# Mutating an antibody Fv against small ubiquitin-related modifier

The target is small ubiquitin-related modifier (SUMO): MAEEKPKEGVKTENDHINLKVAGQDGSVVQFKINRHTPLSKLMKAYCERQGLSMRQIRFRFDGQPINETDTPAQLATEDDDTIVVFQQQT

The starting Fv is: VH: QVQLVQSGAEVKKPGASVKVSCKASGYNSTKYWINWVRQAPRQGLEWMGMIYPVSGHTRYAQKFKDRVTMTRDTSTSTVYMELSSLRSEDTAVYYCARSEPIGGYYQSLKYWGQGTLVTVSS VL: DIVMTQTPLSLSVTPGQPASISCRSSESLYLEDGLHALYWYLHKPGQPPQLLIYLASKRASGVPDRFSGSGSGTDFTLKISRVEAEDVGVYYCMQDFDLPPTFGGGTKVEIK

Here is the predicted structure of the unmutated complex.
């Protein structure tokens, strides 16, 4: 199962969207993801790229926490929508 | 103006099911999550779950997930909450409430339906 | 689930006197920039709950300035500077930090 950015020109192009992940430092990382792929894969990829632990951060879309099993289709995200992240404080 | 209008009061016997409706008006009903919250007599408020009408995606509180089903009909701007295998402890006023995003990080429950009393008695 | 504990369970207040309600969460509700995912509702009999305070300290539109919210981390307070007859009801804190959203047990405020 391809859990990374899909290559352009794949026949499933209509099922893919670009999502931005915005950090508290103003950084933005963009991911291309299948609409039906669990967002946990995007979240894990973000954490690996940033050197962060999934336990230390929270992801939200449109004010709602994101569950690991949520998909872009289930949240009705659109191309170039932004997911925001913040680190959990104790 | 935003309105959420719920179906009327119901009386049920233990073991039955109840389906409460919540009809939205005054906004695009598919664009906001709808929550269900109940209050039993002499008890506090209890979140049961939520539905996103545009996709039909649901989230249920663990306590109710085996007995609750939330659905929507986008053509009538209506969401439904069905609770099965009713017990006397399910006697409560049931509310629908719209999630109000506050930027990308936050939300609140500002707009509520009028409430639906469900009485479960033998 | 994040457990929300409210104290006291009830208050009997002389009109015009202050009231203070405490809410404690089992986990920190801190988001960023001093904001917390903590909300206060007033529930009067026969009416739906009414949002009073959002993000721990911000008053919702139309809420009188005698209501104020404060706190940080896991400890939060709702204050009513001068209780009026219309303030009677049950007050609930709620967290929206993690799913599922959870409410405190409620604090009944009465006029004596």
């Amino acid at each position: 199962m391809a859990e990374e950015k899909p290559k352009e020109g794949v026949k499933t192009e209509n099922d893919h969207i670009n999502l931005k992940v915005a950090g508290q430092d103003g950084s933005v990382v963009q991911f291309k993801i299948n609409r039906h792929t669990p967002l946990s894969k995007l979240m894990k990829a973000y954490c690996e790229r940033q050197g962060l632990s999934m336990r230390q951060i929270r992801f939200r879309f449109d004010g709602q926490p994101i569950n690991e099993t949520d998909t872009p289709a289930q949240l009705a995200t659109e191309d170039d929508d932004t997911i925001v992240v913040f680190q959990q404080q104790t | 103006q935003v309105q959420l209008v719920q179906s009327g009061a119901e009386v049920k016997k233990p073991g039955a099911s109840v389906k409460v409706s919540c009809k939205a008006s005054g906004y695009n009903s598919t664009k906001y999550w709808i929550n269900w919250v109940r209050q039993a007599p002499r008890q506090g408020l209890e979140w049961m779950g939520m539905i996103y009408p545009v996709s039909g995606h649901t989230r249920y509180a663990q306590k109710f997930k085996d007995r609750v089903t939330m659905t929507r009909d986008t053509s009538t701007s209506t969401v439904y909450m069905e609770l099965s295998s009713l017990r006397s402890e399910d006697t409560a006023v049931y509310y629908c409430a719209r999630s109000e995003p506050i930027g990308g990080y936050y939300q609140s429950l500002k707009y509520w339906g009028q409430g639906t009393l469900v009485t479960v008695s033998s | 689930d994040i457990v929300m504990t409210q104290t006291p369970l009830s208050l009997s207040v002389t009109p015009g006197q202050p009231a203070s309600i405490s809410c404690r969460s089992s986990e920190s509700l801190y988001l960023e920039d001093g904001l917390h995912a903590l909300y206060w509702y007033l529930h009067k009999p026969g009416q739906p709950p009414q949002l009073l305070i959002y993000l721990a300290s911000k008053r919702a539109s139309g809420v009188p300035d005698r209501f104020s919210g404060s706190g940080s981390g896991t400890d939060f307070t709702l204050k009513i500077s001068r209780v009026e007859a219309e303030d009677v009801g049950v007050y609930y804190c709620m967290q929206d930090f993690d799913l599922p959203p959870t409410f405190g047990g409620g604090t009944k405020v009465e006029i004596k």

Antibody residues are labelled VH or VL, and unlabelled residues belong to SUMO. Numbering runs sequentially along each chain.

The site spans a SUMO loop containing Gly63, Gln64, Pro65 and Asp70, a short helix carrying Gln74 and Leu75, and strands bearing Arg58, Arg60, Val84 and Phe86. VH covers most of the loop and helix, while VL mainly meets the strands. All structures and outcomes here are computed from models of the interface, not measured.

Mutant 1. VH Ser55 to Leu together with VH Gln107 to Tyr scores far below the starting parent sequence. The serine hydrogen-bonds to the backbone of Gln74 and the glutamine to Gln64, but the mutant cannot be placed reliably on SUMO. Bulkier side chains may disrupt either bond, and this pair cannot separate the two effects.

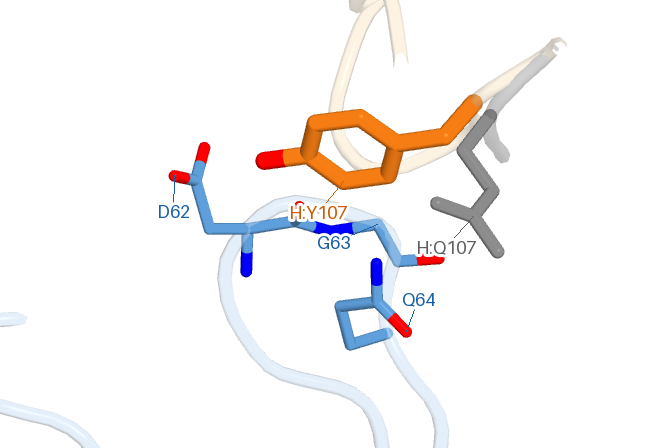
VH Gln107 to Tyr is overlaid on the parent pose near Asp62, Gly63 and Gln64, with the old side chain gray, the new one orange and target residues blue. In every panel, a dashed line is a polar contact in that particular model; some don't hold up in repeat predictions, and the text doesn't count them.

Mutant 2. VH Arg59 to Leu is predicted to diminish binding sharply. Arginine forms a salt bridge with Asp70 and hydrogen bonds with Gln64 and the Pro65 backbone. Leucine's side chain has neither charge nor hydrogen-bond donors, which probably explains why no dependable binding mode emerges.

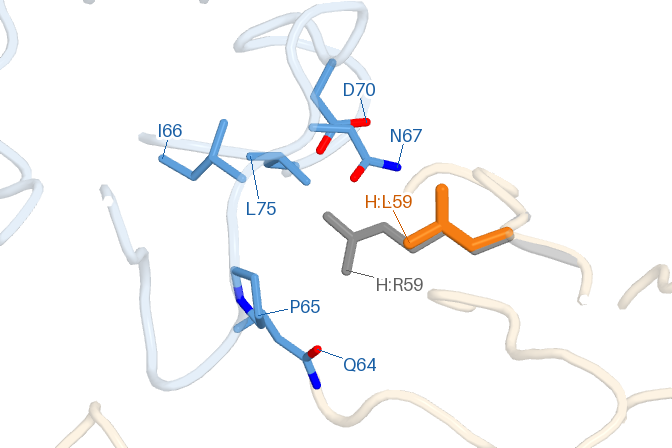
VH Arg59 to Leu is laid onto the parent pose beside Gln64, Pro65 and Asp70.

Mutant 3. With VH Gly103 to Tyr, predicted affinity is much lower. This CDR-H3 glycine has no consistent contact with SUMO, so lost contacts do not explain the mutant's uncertain placement. The loop may need glycine's flexibility or lack room for a ring.

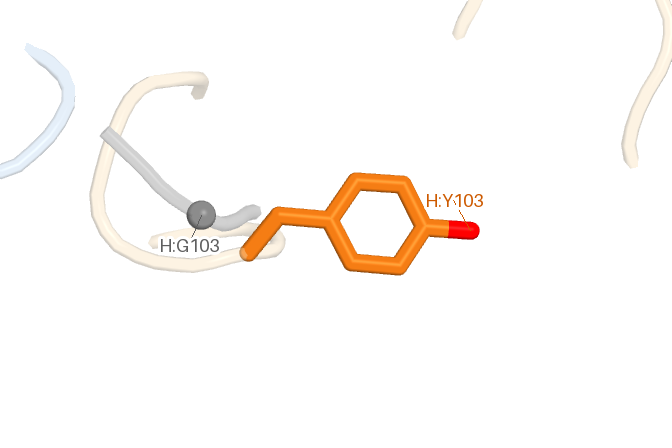
VH Gly103 to Tyr is shown with no target residue near enough to draw.

Mutant 4. VL Leu31 to Thr is predicted to destabilize the complex severely. The CDR-L1 leucine rests against Phe86, whereas the mutant has no well-defined pose. Threonine, shorter and more polar, probably covers that aromatic ring poorly.

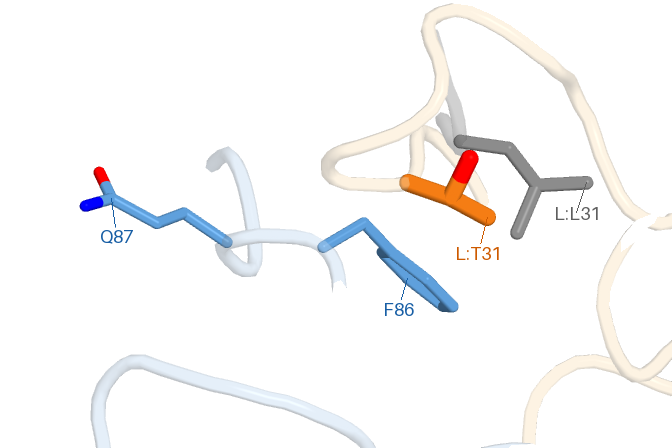
VL Leu31 to Thr is superimposed on the parent pose near Phe86 and Gln87.

Mutant 5. Combining VH Arg59 to Phe with VL Ser28 to His gives a much lower predicted affinity. The serine only grazes Gln89, while the arginine holds Gln64, Pro65 and Asp70. With no trustworthy model of the new contacts, losing the arginine is the likelier cause, as in mutant 2, though the histidine may contribute.

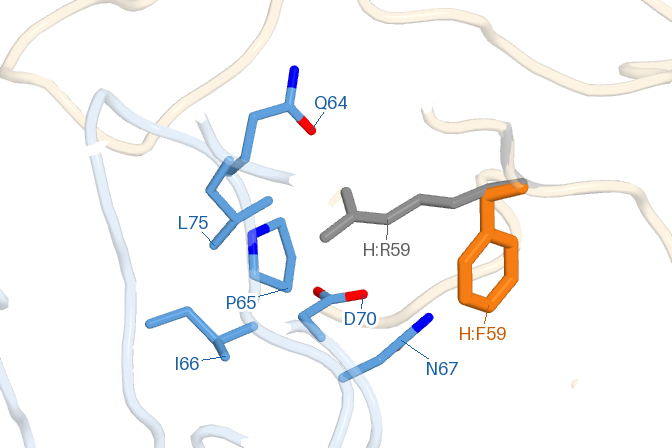
VH Arg59 to Phe is overlaid on the parent pose beside Gln64, Pro65 and Asp70.

Mutant 6. VH His57 to Gly plus VH Ser108 to Ala scores far below the parent sequence. The histidine hydrogen-bonds to Asp70 and lies against Gln74, while the serine has no steady partner on SUMO. Removing the histidine ring could explain the unresolved pose, although an indirect effect of alanine remains possible.

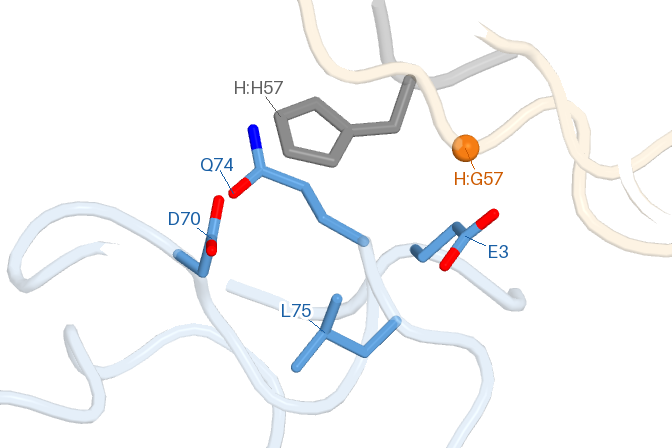
VH His57 to Gly is shown with Asp70, Gln74 and Leu75.

Mutant 7. VH Trp33 to Asn is predicted to diminish binding greatly. The CDR-H1 tryptophan presents a broad, flat surface to Gln64, and without it the Fv finds no convincing position. Asparagine is probably too small to provide that support.

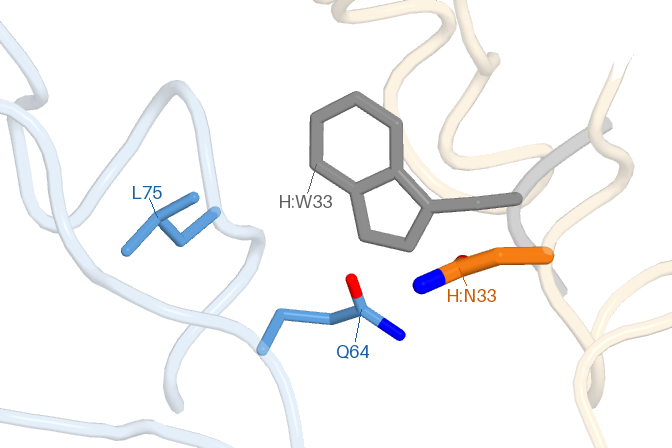
VH Trp33 to Asn appears beside Gln64 and Leu75.

Mutant 8. For VH Lys31 to His with VH Tyr105 to Gln, predicted affinity is far lower. In the parent sequence, the lysine brushes Glu78 and the tyrosine leans on Val84. The mutant's contacts are too uncertain to read. Losing positive charge near an acid, changing the CDR-H3 side chain, or both could be responsible.

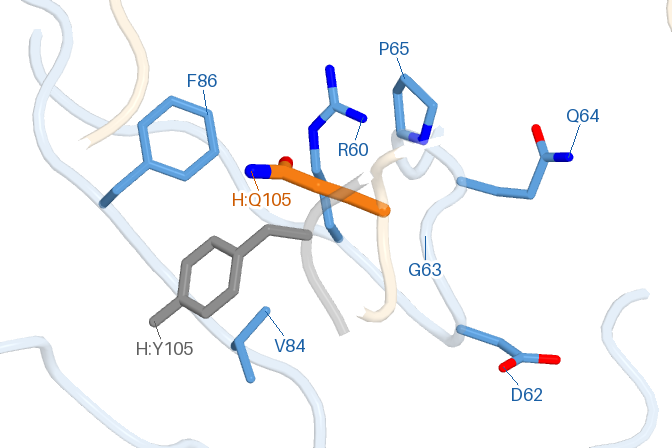
VH Tyr105 to Gln is laid onto the parent pose near Arg60, Gly63, Val84 and Phe86.

Mutant 9. VH His57 to Arg and VL Glu32 to Gln together are predicted to destabilize the complex greatly. The histidine engages Asp70 and Gln74, the glutamate only skims Gln24, and their replacements yield no reliable pose. Arginine complements Asp70 in charge but may be too long here, though neither mutation is tested alone.

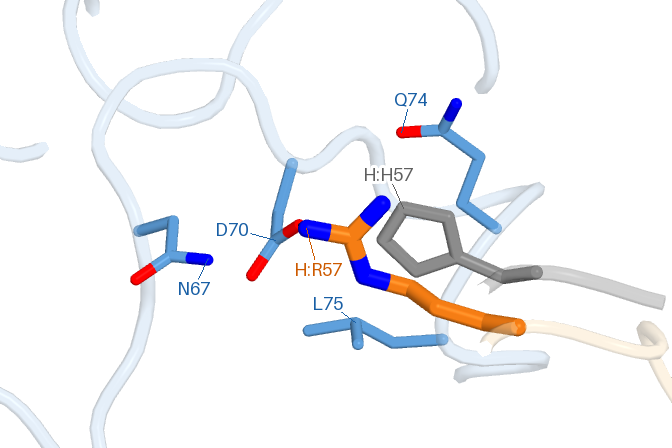
VH His57 to Arg is shown among Asn67, Asp70, Gln74 and Leu75.

Mutant 10. VH Gly104 to Lys is predicted to boost binding, and the mutant becomes the parent sequence. Both residues make the same backbone-to-backbone hydrogen bond with Gly63, so the contacts do not explain the gain. They do illustrate how a main-chain bond can survive a large change of side chain.

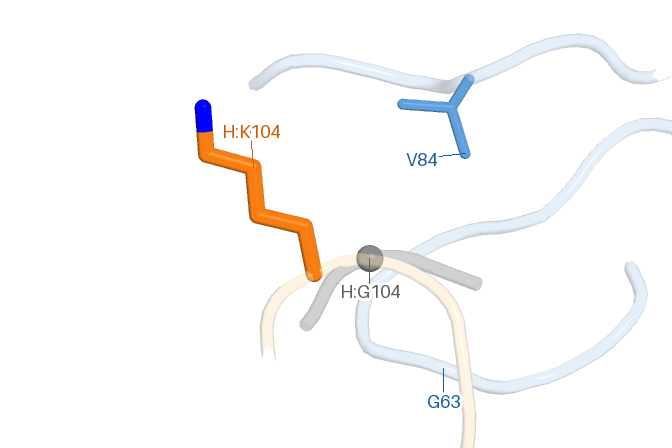
VH Gly104 to Lys appears with Gly63 and Val84.

Mutant 11. VH Ser55 to Leu, now alone, scores far below the new parent sequence. Serine fits against Gln74 and hydrogen-bonds to its backbone, whereas leucine leaves the pose in doubt. A small polar side chain seems to suit this spot. This mutation could account for mutant 1, leaving the effect of VH Gln107 to Tyr unknown.

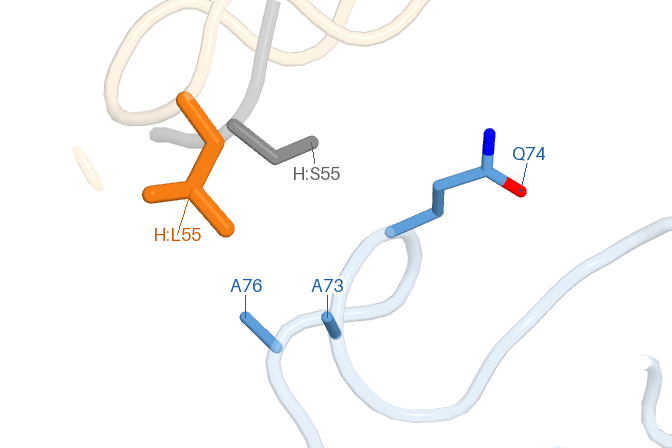
VH Ser55 to Leu is superimposed on the parent pose near Ala73, Gln74 and Ala76.

Mutant 12. With VH Tyr52 to Trp, predicted affinity is much lower. Tryptophan keeps the packing against Leu75 and even adds a hydrogen bond to its backbone. Elsewhere, VH Tyr105 loses its backbone hydrogen bond to Arg60, and VL Leu99 loses contact with Asn67. The larger ring may shift the fit at a cost that one new bond cannot repay.

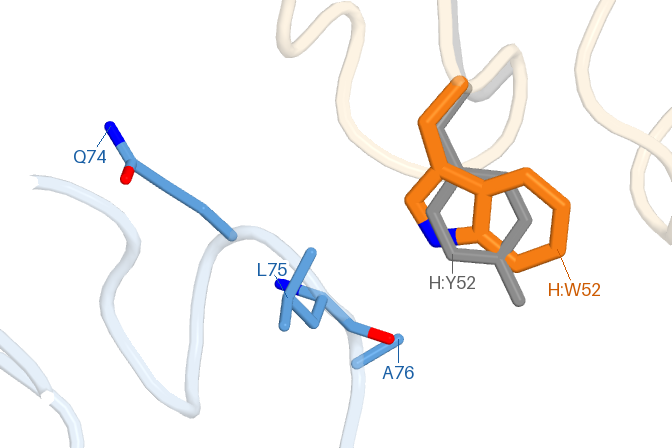
VH Tyr52 to Trp is shown beside Gln74, Leu75 and Ala76.

Mutant 13. VL Asp98 to Gln scores about level with the parent sequence and is not carried forward. Aspartate's packing and salt bridge with Arg58 give way to a hydrogen bond from glutamine. A neutral polar partner apparently serves this arginine about as well as a charged one.

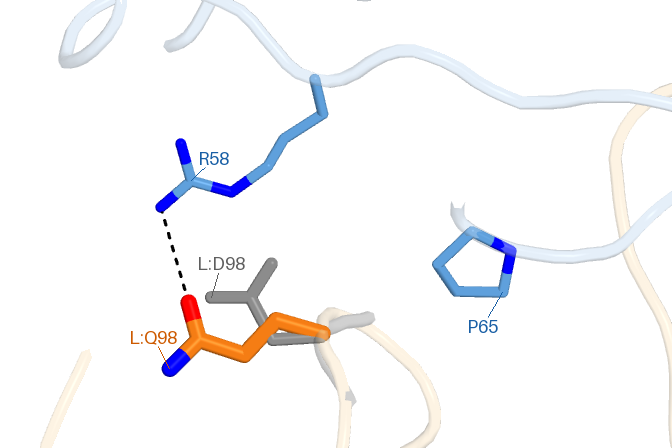
VL Asp98 to Gln appears with Arg58 and Pro65.

Mutant 14. VH Tyr52 to Leu with VL Phe97 to Leu is predicted to stabilize the complex, and both join the parent sequence. VH Leu52 still sits against Leu75. VL Leu97 keeps the contact with Arg58 and its own backbone hydrogen bond to Arg60, but gives up Gln88. Smaller hydrophobic side chains may fit more easily, though neither mutation can be credited alone. The two contacts lost elsewhere in mutant 12 disappear here too, so their loss alone is unlikely to explain that result.

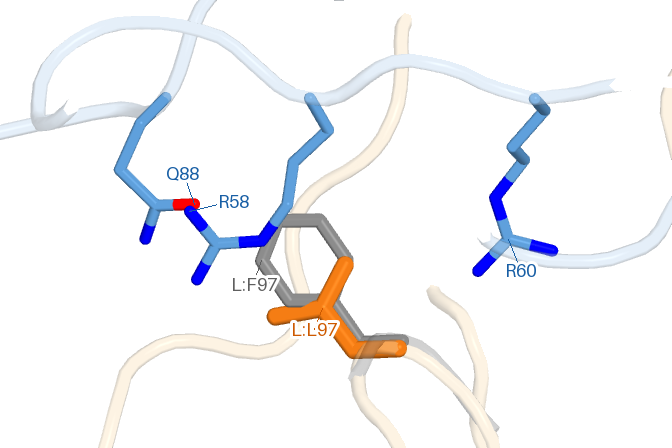
VL Phe97 to Leu is shown with Arg58, Arg60 and Gln88.

Mutant 15. VH Tyr105 to Gly scores above the parent sequence and is kept. The ring's packing against Val84 and Phe86 is lost, while the glycine backbone hydrogen-bonds to Arg60. VH Lys104 also gains contact with Thr82, and VL Glu27 loses a salt bridge with Arg58. Glycine may let CDR-H3 settle more closely against SUMO, a freedom that the glutamine in mutant 8 would not provide.

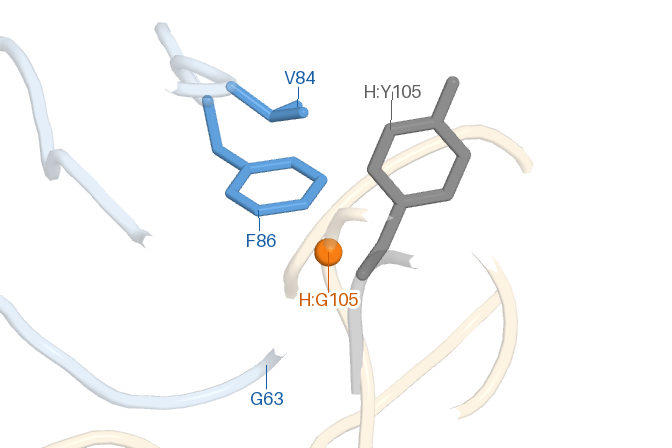
VH Tyr105 to Gly appears near Gly63, Val84 and Phe86.

Mutant 15 is the best design overall, carrying VH Tyr52 to Leu, VH Gly104 to Lys, VH Tyr105 to Gly and VL Phe97 to Leu. It scores far above the start, and its interface is predicted with confidence.

Its sequence is: VH: QVQLVQSGAEVKKPGASVKVSCKASGYNSTKYWINWVRQAPRQGLEWMGMILPVSGHTRYAQKFKDRVTMTRDTSTSTVYMELSSLRSEDTAVYYCARSEPIGKGYQSLKYWGQGTLVTVSS VL: DIVMTQTPLSLSVTPGQPASISCRSSESLYLEDGLHALYWYLHKPGQPPQLLIYLASKRASGVPDRFSGSGSGTDFTLKISRVEAEDVGVYYCMQDLDLPPTFGGGTKVEIK

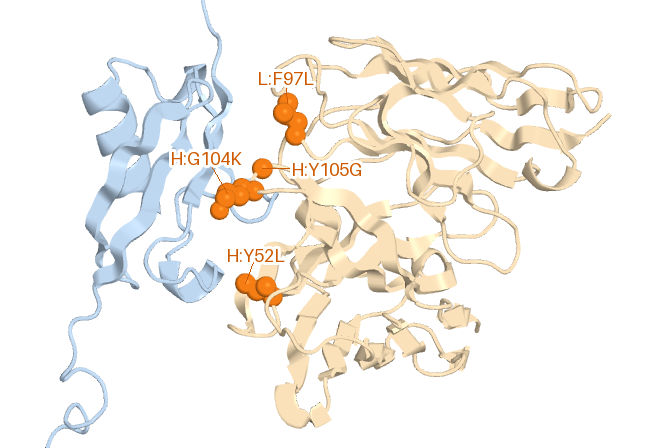
The whole final complex shows SUMO in pale blue and the Fv in pale orange, with side chains that differ from the start as orange spheres.

Along SUMO's loop and helix, the predictions favor specific polar partners supported by packing. VH Arg59 pairs with Asp70 and the Pro65 backbone, small VH Ser55 bonds to the Gln74 backbone, and broad VH Trp33 supports Gln64. VH His57 also appears worth keeping for Asp70 and Gln74, although the evidence comes only from paired mutations.

On the strands, they favor hydrophobic VL Leu31 against Phe86 and either aspartate or glutamine at VL 98 facing Arg58. Arg60 is held by VL Asp96 and the backbones of VL Leu97 and VH Gly105. Leucines at VH 52 and VL 97 are favored as a pair, and CDR-H3 does best with glycine at VH 103 and 105 flanking lysine at VH 104.

The predictions argue against hydrophobic replacements for VH Ser55 or VH Arg59, smaller polar replacements for VH Trp33 or VL Leu31, and the added bulk of tryptophan at VH 52 or tyrosine at VH 103.